Mutating a minibinder against a Nocardioidaceae carrier domain

A serine set between an aspartate and a leucine, the motif where carrier domains typically attach their phosphopantetheine arm, marks the site on this target, a carrier domain-containing protein from Nocardioidaceae. The binder is a helical miniprotein of 93 residues.

Target sequence: MDPRRVRQVAELVELVTGTPAGDVRPEHRFVDDLRVDSLSMIEVLEGFERRLGVRVPDAVTRELVHVGDLVDFLAHQERRTPGA

Starting binder: STLMRILFELLEEFAEEHPDDEEIAEIFEEYLEAESERAKRRLLREFFRIVKGSKSFVELIESKLGDDASEEEKYAYRLINRFLFPFPFARRR

That serine, S38, lies beside a nonpolar patch formed by target L39, M41, I42 and L45, with charged residues around the rim. The binder faces it with helices 1, 3 and 5 and its C-terminal loop. Each step mutates the parent, meaning the best binder so far, and is judged against it. All structures and outcomes are computed rather than measured, with effects taken from how the predicted interfaces score.

Step 1. Problem: What does L79K, in binder helix 5, do to the starting design? Solution: It is strongly disfavored by the calculation. L79 rests against target I42, L45 and E46, whereas the lysine variant cannot be placed reliably. In this parent, the new charge probably lands near nonpolar surface without adequate compensation.

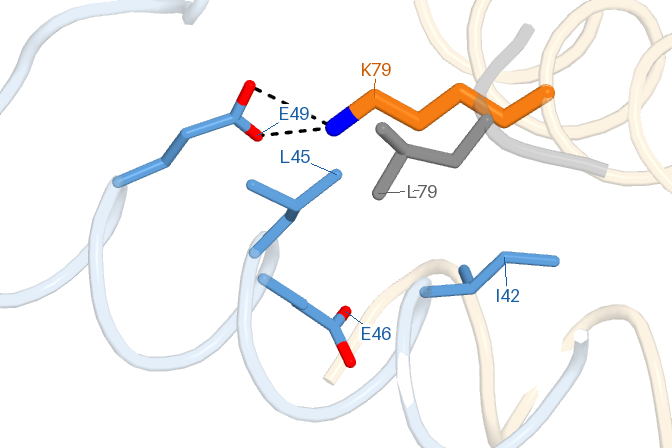
L79K, with the old side chain gray, the new one orange, and target I42, L45, E46 and E49 blue. Here and below, any dashes link polar atoms that lie close in one sampled model; some don't hold up in repeat predictions, and the text doesn't count them.

Step 2. Problem: How does L79H fare at the same position? Solution: Predicted binding is greatly reduced. The leucine's contacts with target I42, L45 and E46 give way to an uncertain binding arrangement. A rigid, polar ring seems a poor substitute for an aliphatic chain here.

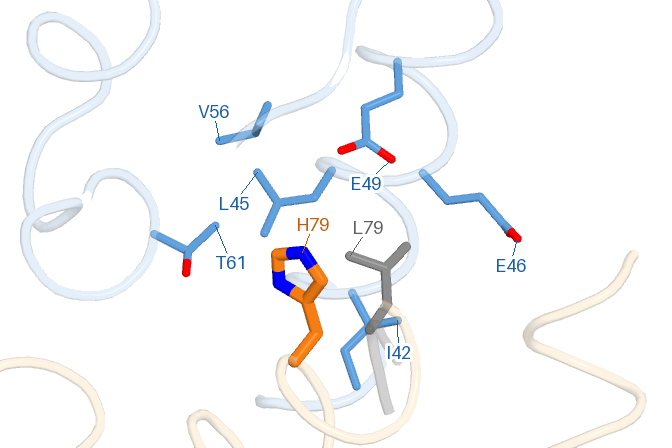
L79H beside target I42, L45, E46, E49, V56 and T61.

Step 3. Problem: What follows from F48Y+R92E, in helix 3 and the terminal loop? Solution: Predicted binding is essentially unchanged, and the parent stays. F48 touches target L39 and I42, while the tyrosine keeps only L39, and binder F83 loses target T61. Position 92 has no lasting contact in either form. Retaining an aromatic ring at 48 may be enough.

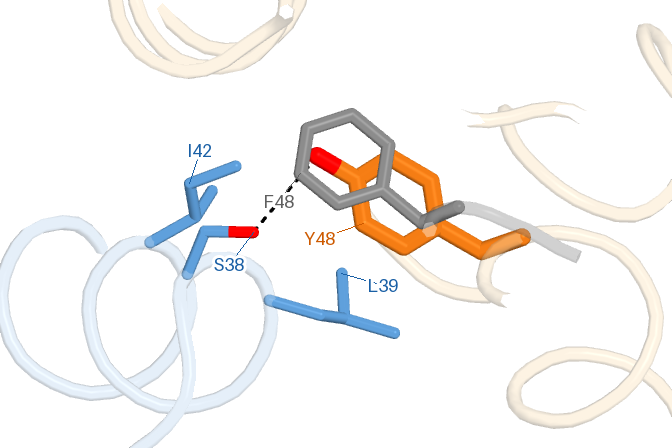
F48Y beside target S38, L39 and I42.

Step 4. Problem: F89E exchanges a ring for an acid in the terminal loop; what results? Solution: The variant is about level with the parent by the score and is not kept. F89 leans on target V31, and the glutamate finds no stable partner, so that peripheral contact appears dispensable.

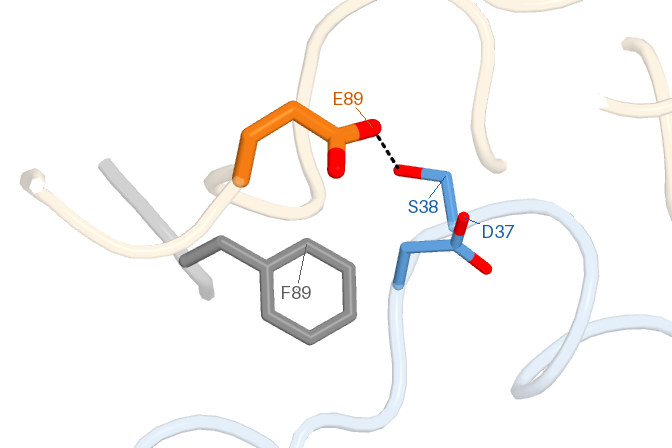
F89E near target D37 and S38, with the old binder superposed on the new pose.

Step 5. Problem: What is the effect of R92K, near the binder's C-terminus? Solution: The calculation is essentially indifferent, so the parent remains. Neither arginine nor lysine engages the target consistently, which suggests that this position lies outside the working interface.

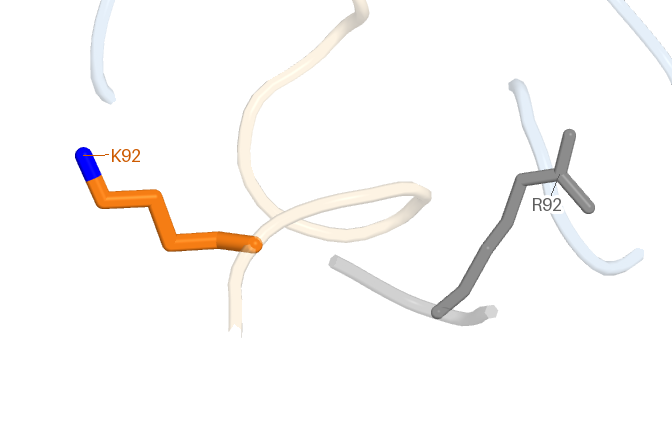
R92K, with the old binder superposed on the new pose and no target residue near enough to draw.

Step 6. Problem: How does L79V, a swap between aliphatic residues, compare? Solution: It is inferior by the score, though less severely than the earlier replacements of L79. The valine variant has no dependable placement. Its shorter, beta-branched side chain may fail to reach target I42 and L45 as leucine does, and it is less suited to a helix.

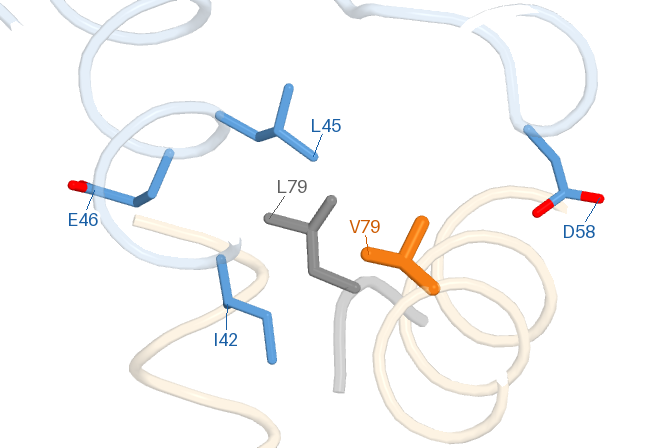
L79V beside target I42, L45, E46 and D58.

Step 7. Problem: What happens with R45P in helix 3? Solution: It is computed to be highly unfavorable. R45 forms a salt bridge with target D37, hydrogen-bonds to S40 and lies against L39; with proline, no convincing complex emerges. Proline removes those polar interactions and can also distort the helix, and either effect could be responsible.

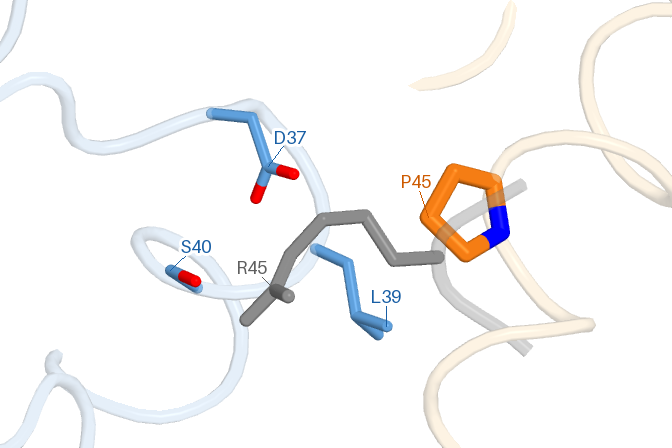
R45P beside target D37, L39 and S40.

Step 8. Problem: What happens with R82I in helix 5? Solution: Predicted binding is improved, and this variant becomes the parent. R82 contacts target D58 and T61, forming a salt bridge with D58. Isoleucine gives up the bridge, keeps both neighbors and adds target R62, while binder L79 loses target E46. A compact, uncharged side chain may fit better beside the positive R62.

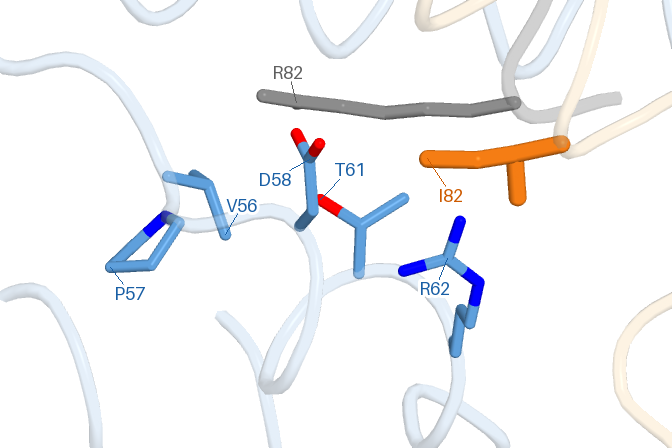
R82I beside target V56, P57, D58, T61 and R62.

Step 9. Problem: How do the adjacent helix 5 mutations L79M+I80P fare? Solution: The pair is heavily disfavored by the calculation. In the parent, L79 meets target I42 and L45, and I80 grazes I42; the variant's docking is uncertain. A proline disrupting the helix is a plausible cause, but the methionine's effect cannot be separated from it.

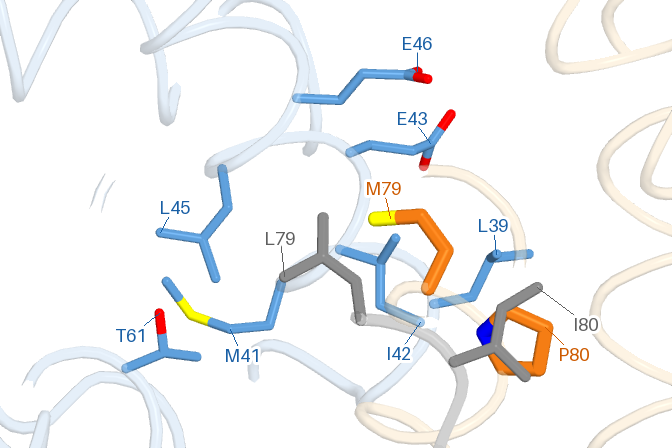
L79M+I80P superposed on the parent's pose, near target residues including I42, L45, E46 and T61.

Step 10. Problem: What does F48Q do in helix 3? Solution: Predicted binding is reduced. In this parent F48 sits against target S38 and I42. Glutamine only brushes S38 and L39, and binder K52 loses its hydrogen bond to S38. Unlike the tyrosine of step 3, it lacks a broad ring, which probably helps cover this surface.

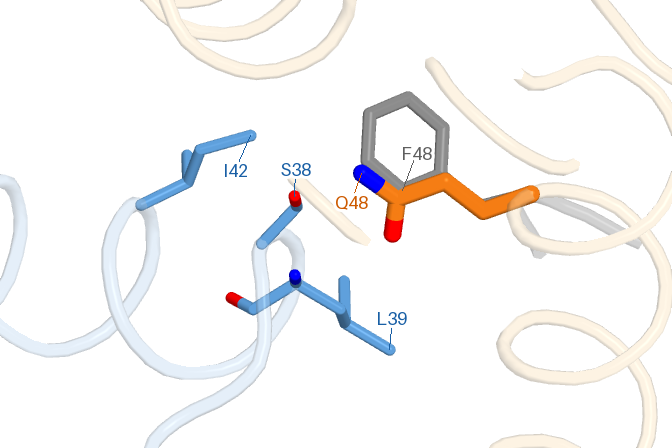
F48Q beside target S38, L39 and I42.

Step 11. Problem: E71D shortens an acid in helix 5 by one methylene; what results? Solution: It is favored by the calculation and joins R82I in the parent. E71 hardly reaches target R55, but D71 forms a salt bridge with it, and binder M4 gains contact with target L39. The shorter side chain may hold its carboxylate in a better position for pairing.

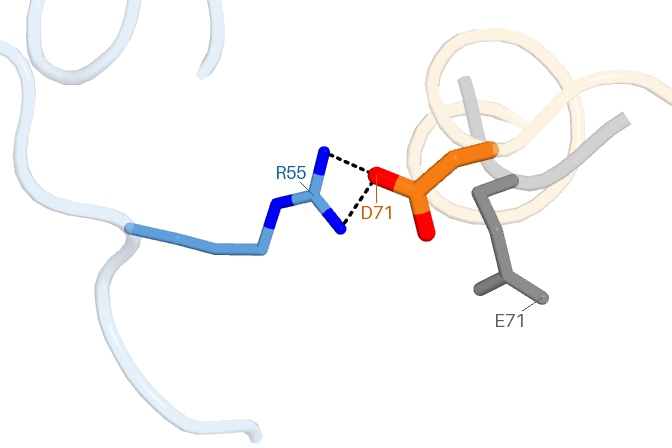
E71D beside target R55.

Step 12. Problem: How do the loop mutations K52R+A90M compare with this parent? Solution: Predicted binding is about the same, and neither is carried forward. Arginine preserves the lysine's hydrogen bond to target S38. M90 skims target V31, where alanine has no regular contact, and binder F89 picks up target V65. These additions at the edge seem to count for little.

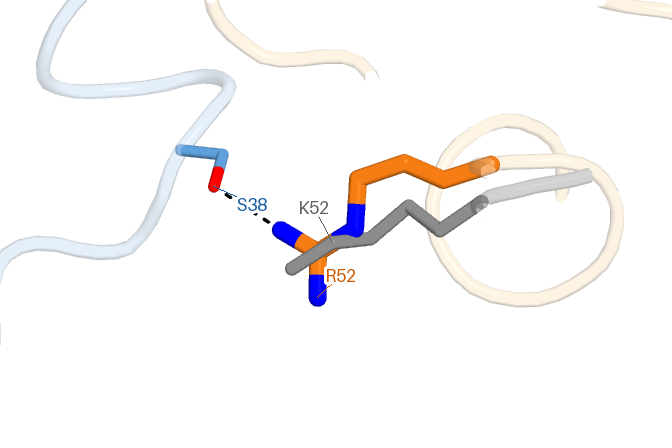
K52R beside target S38.

Step 13. Problem: What does F48Q do now that the parent carries D71? Solution: It is far inferior by the score. The ring's contacts with target S38 and I42 shrink to a glancing touch on L39. Binder F83 gains a backbone hydrogen bond to S38, but L3 and M4 lose target L39, and M4 also loses E43. The ring may therefore help seat helix 1 as well.

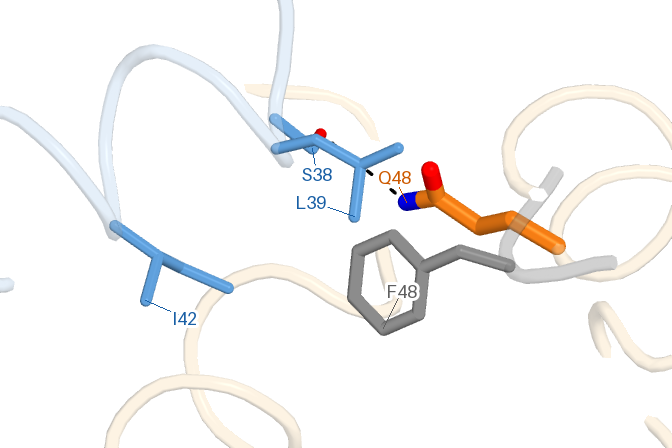
F48Q with target S38, L39 and I42 nearby.

Step 14. Problem: What comes of S1R at the binder's N-terminus? Solution: It is computed to be roughly neutral and is not retained. Serine makes only faint contact with target E46, and arginine settles on no partner. A chain end may be too mobile to exploit the nearby opposite charge.

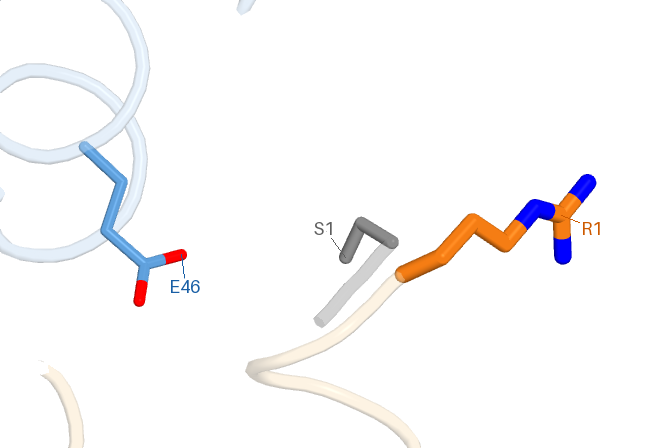
S1R beside target E46.

Step 15. Problem: What is the effect of I82L+F83R in helix 5? Solution: Predicted binding is sharply reduced. F83 nestles among target S38, M41, I42, L45 and T61, and arginine holds none of them. L82 keeps target D58 and T61 but drops R62. Elsewhere, binder L3 loses target L39 while L79 regains E46. Removing the ring is the likelier cause, although neither mutation is tested alone.

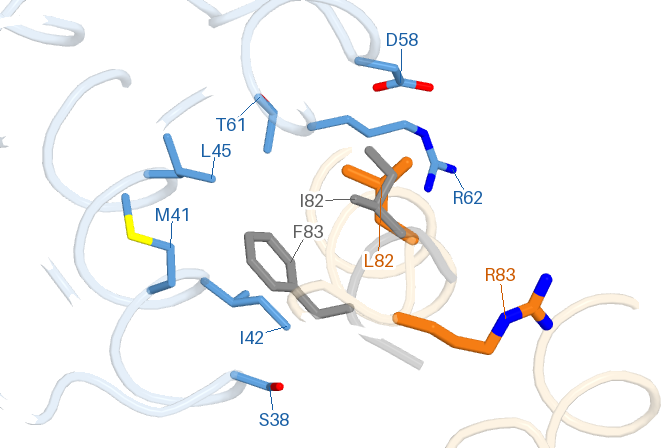
I82L+F83R among target S38, M41, I42, L45, D58, T61 and R62.

Step 16. Problem: Y75F removes a hydroxyl from helix 5; how does it fare? Solution: It is computed to be very unfavorable. Y75 lies against target E49 and R55, whereas phenylalanine keeps only E49. The bridge from binder D71 to R55 disappears, and L3 and M4 lose target L39, although binder R45 gains a bridge to E43. The hydroxyl may help organize the polar region around R55.

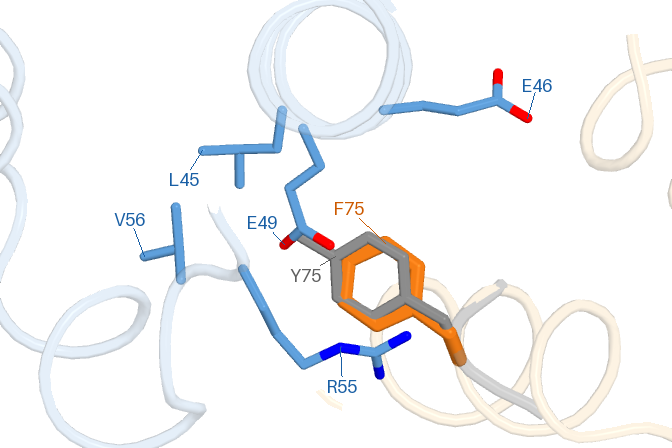
Y75F beside target L45, E46, E49, R55 and V56.

Step 17. Problem: What follows from A76L+L79K in helix 5? Solution: The pair is superior by the score and enters the parent. A76 has no persistent contact, but L76 reaches target E46. K79 keeps the leucine's contacts with target I42 and L45, and adds a salt bridge to D58 and hydrogen bonds to T61 and the V56 backbone. Binder Y75 also bonds to that backbone and T2 gains a backbone hydrogen bond with target E46, though binder E72 approaches the like-charged E49. The contrast with step 1 suggests that lysine suits this position when its surroundings let its amine reach polar partners. L76, the inherited I82 and D71, or some combination may allow that; no variant isolates the cause.

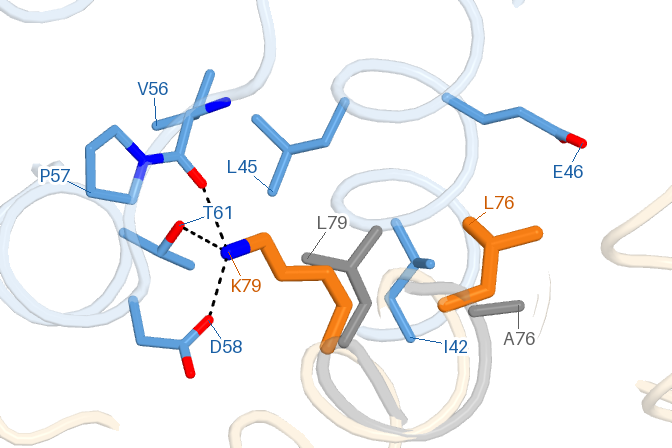
A76L+L79K among target I42, L45, E46, V56, P57, D58 and T61.

Step 18. Problem: What does T2D do at the start of helix 1? Solution: Predicted binding is effectively unchanged, and the parent stands. Aspartate keeps the backbone hydrogen bond with target E46 and adds a salt bridge to R50. It also puts a negative charge near E46, and binder F87 loses target V31, so gains and losses may cancel.

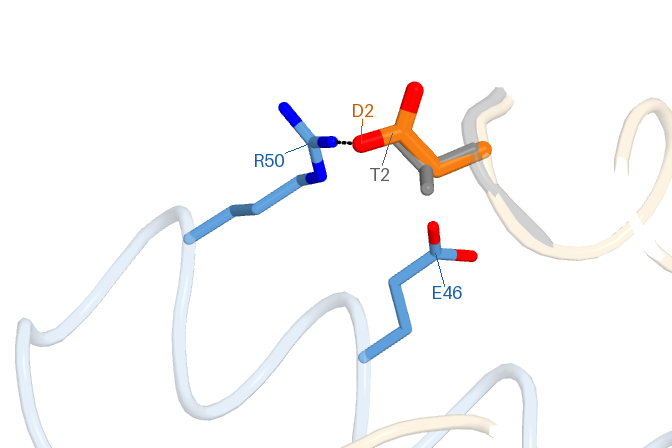
T2D beside target E46 and R50.

The best design overall comes from step 17 and carries E71D+A76L+L79K+R82I. It is far superior to the starting binder by the score, and its interface is predicted with confidence.

Final binder: STLMRILFELLEEFAEEHPDDEEIAEIFEEYLEAESERAKRRLLREFFRIVKGSKSFVELIESKLGDDASDEEKYLYRKINIFLFPFPFARRR

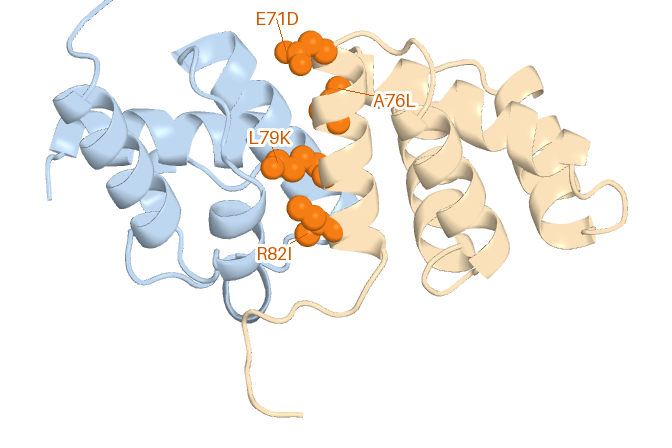
The final complex, with the target pale blue, the binder pale orange and the side chains changed by E71D+A76L+L79K+R82I as orange spheres.

The predictions favor a binder that covers the patch around target L39, I42 and L45 with nonpolar side chains: phenylalanine at binder position 83, an aromatic ring at 48, and L3, M4 and L7 alongside. Position 79 calls for an aliphatic stretch long enough to reach target I42 and L45. Leucine supplies it, as does lysine in the design with D71, L76 and I82, where its amine also meets target V56, D58 and T61.

Around the rim, the predictions favor binder D71 and Y75 next to target R55, isoleucine at 82 against target T61 and R62, and retaining binder R45 opposite target D37. The substitutions tried at binder positions 1, 2, 52, 89, 90 and 92 make little computed difference. The choices to avoid are glutamine at 48, phenylalanine at 75, histidine or valine at 79, and lysine at 79 in the unmodified starting design. Proline within the contacting helices and arginine at 83 also look unfavorable, though the evidence at 80 and 83 comes only from paired mutations.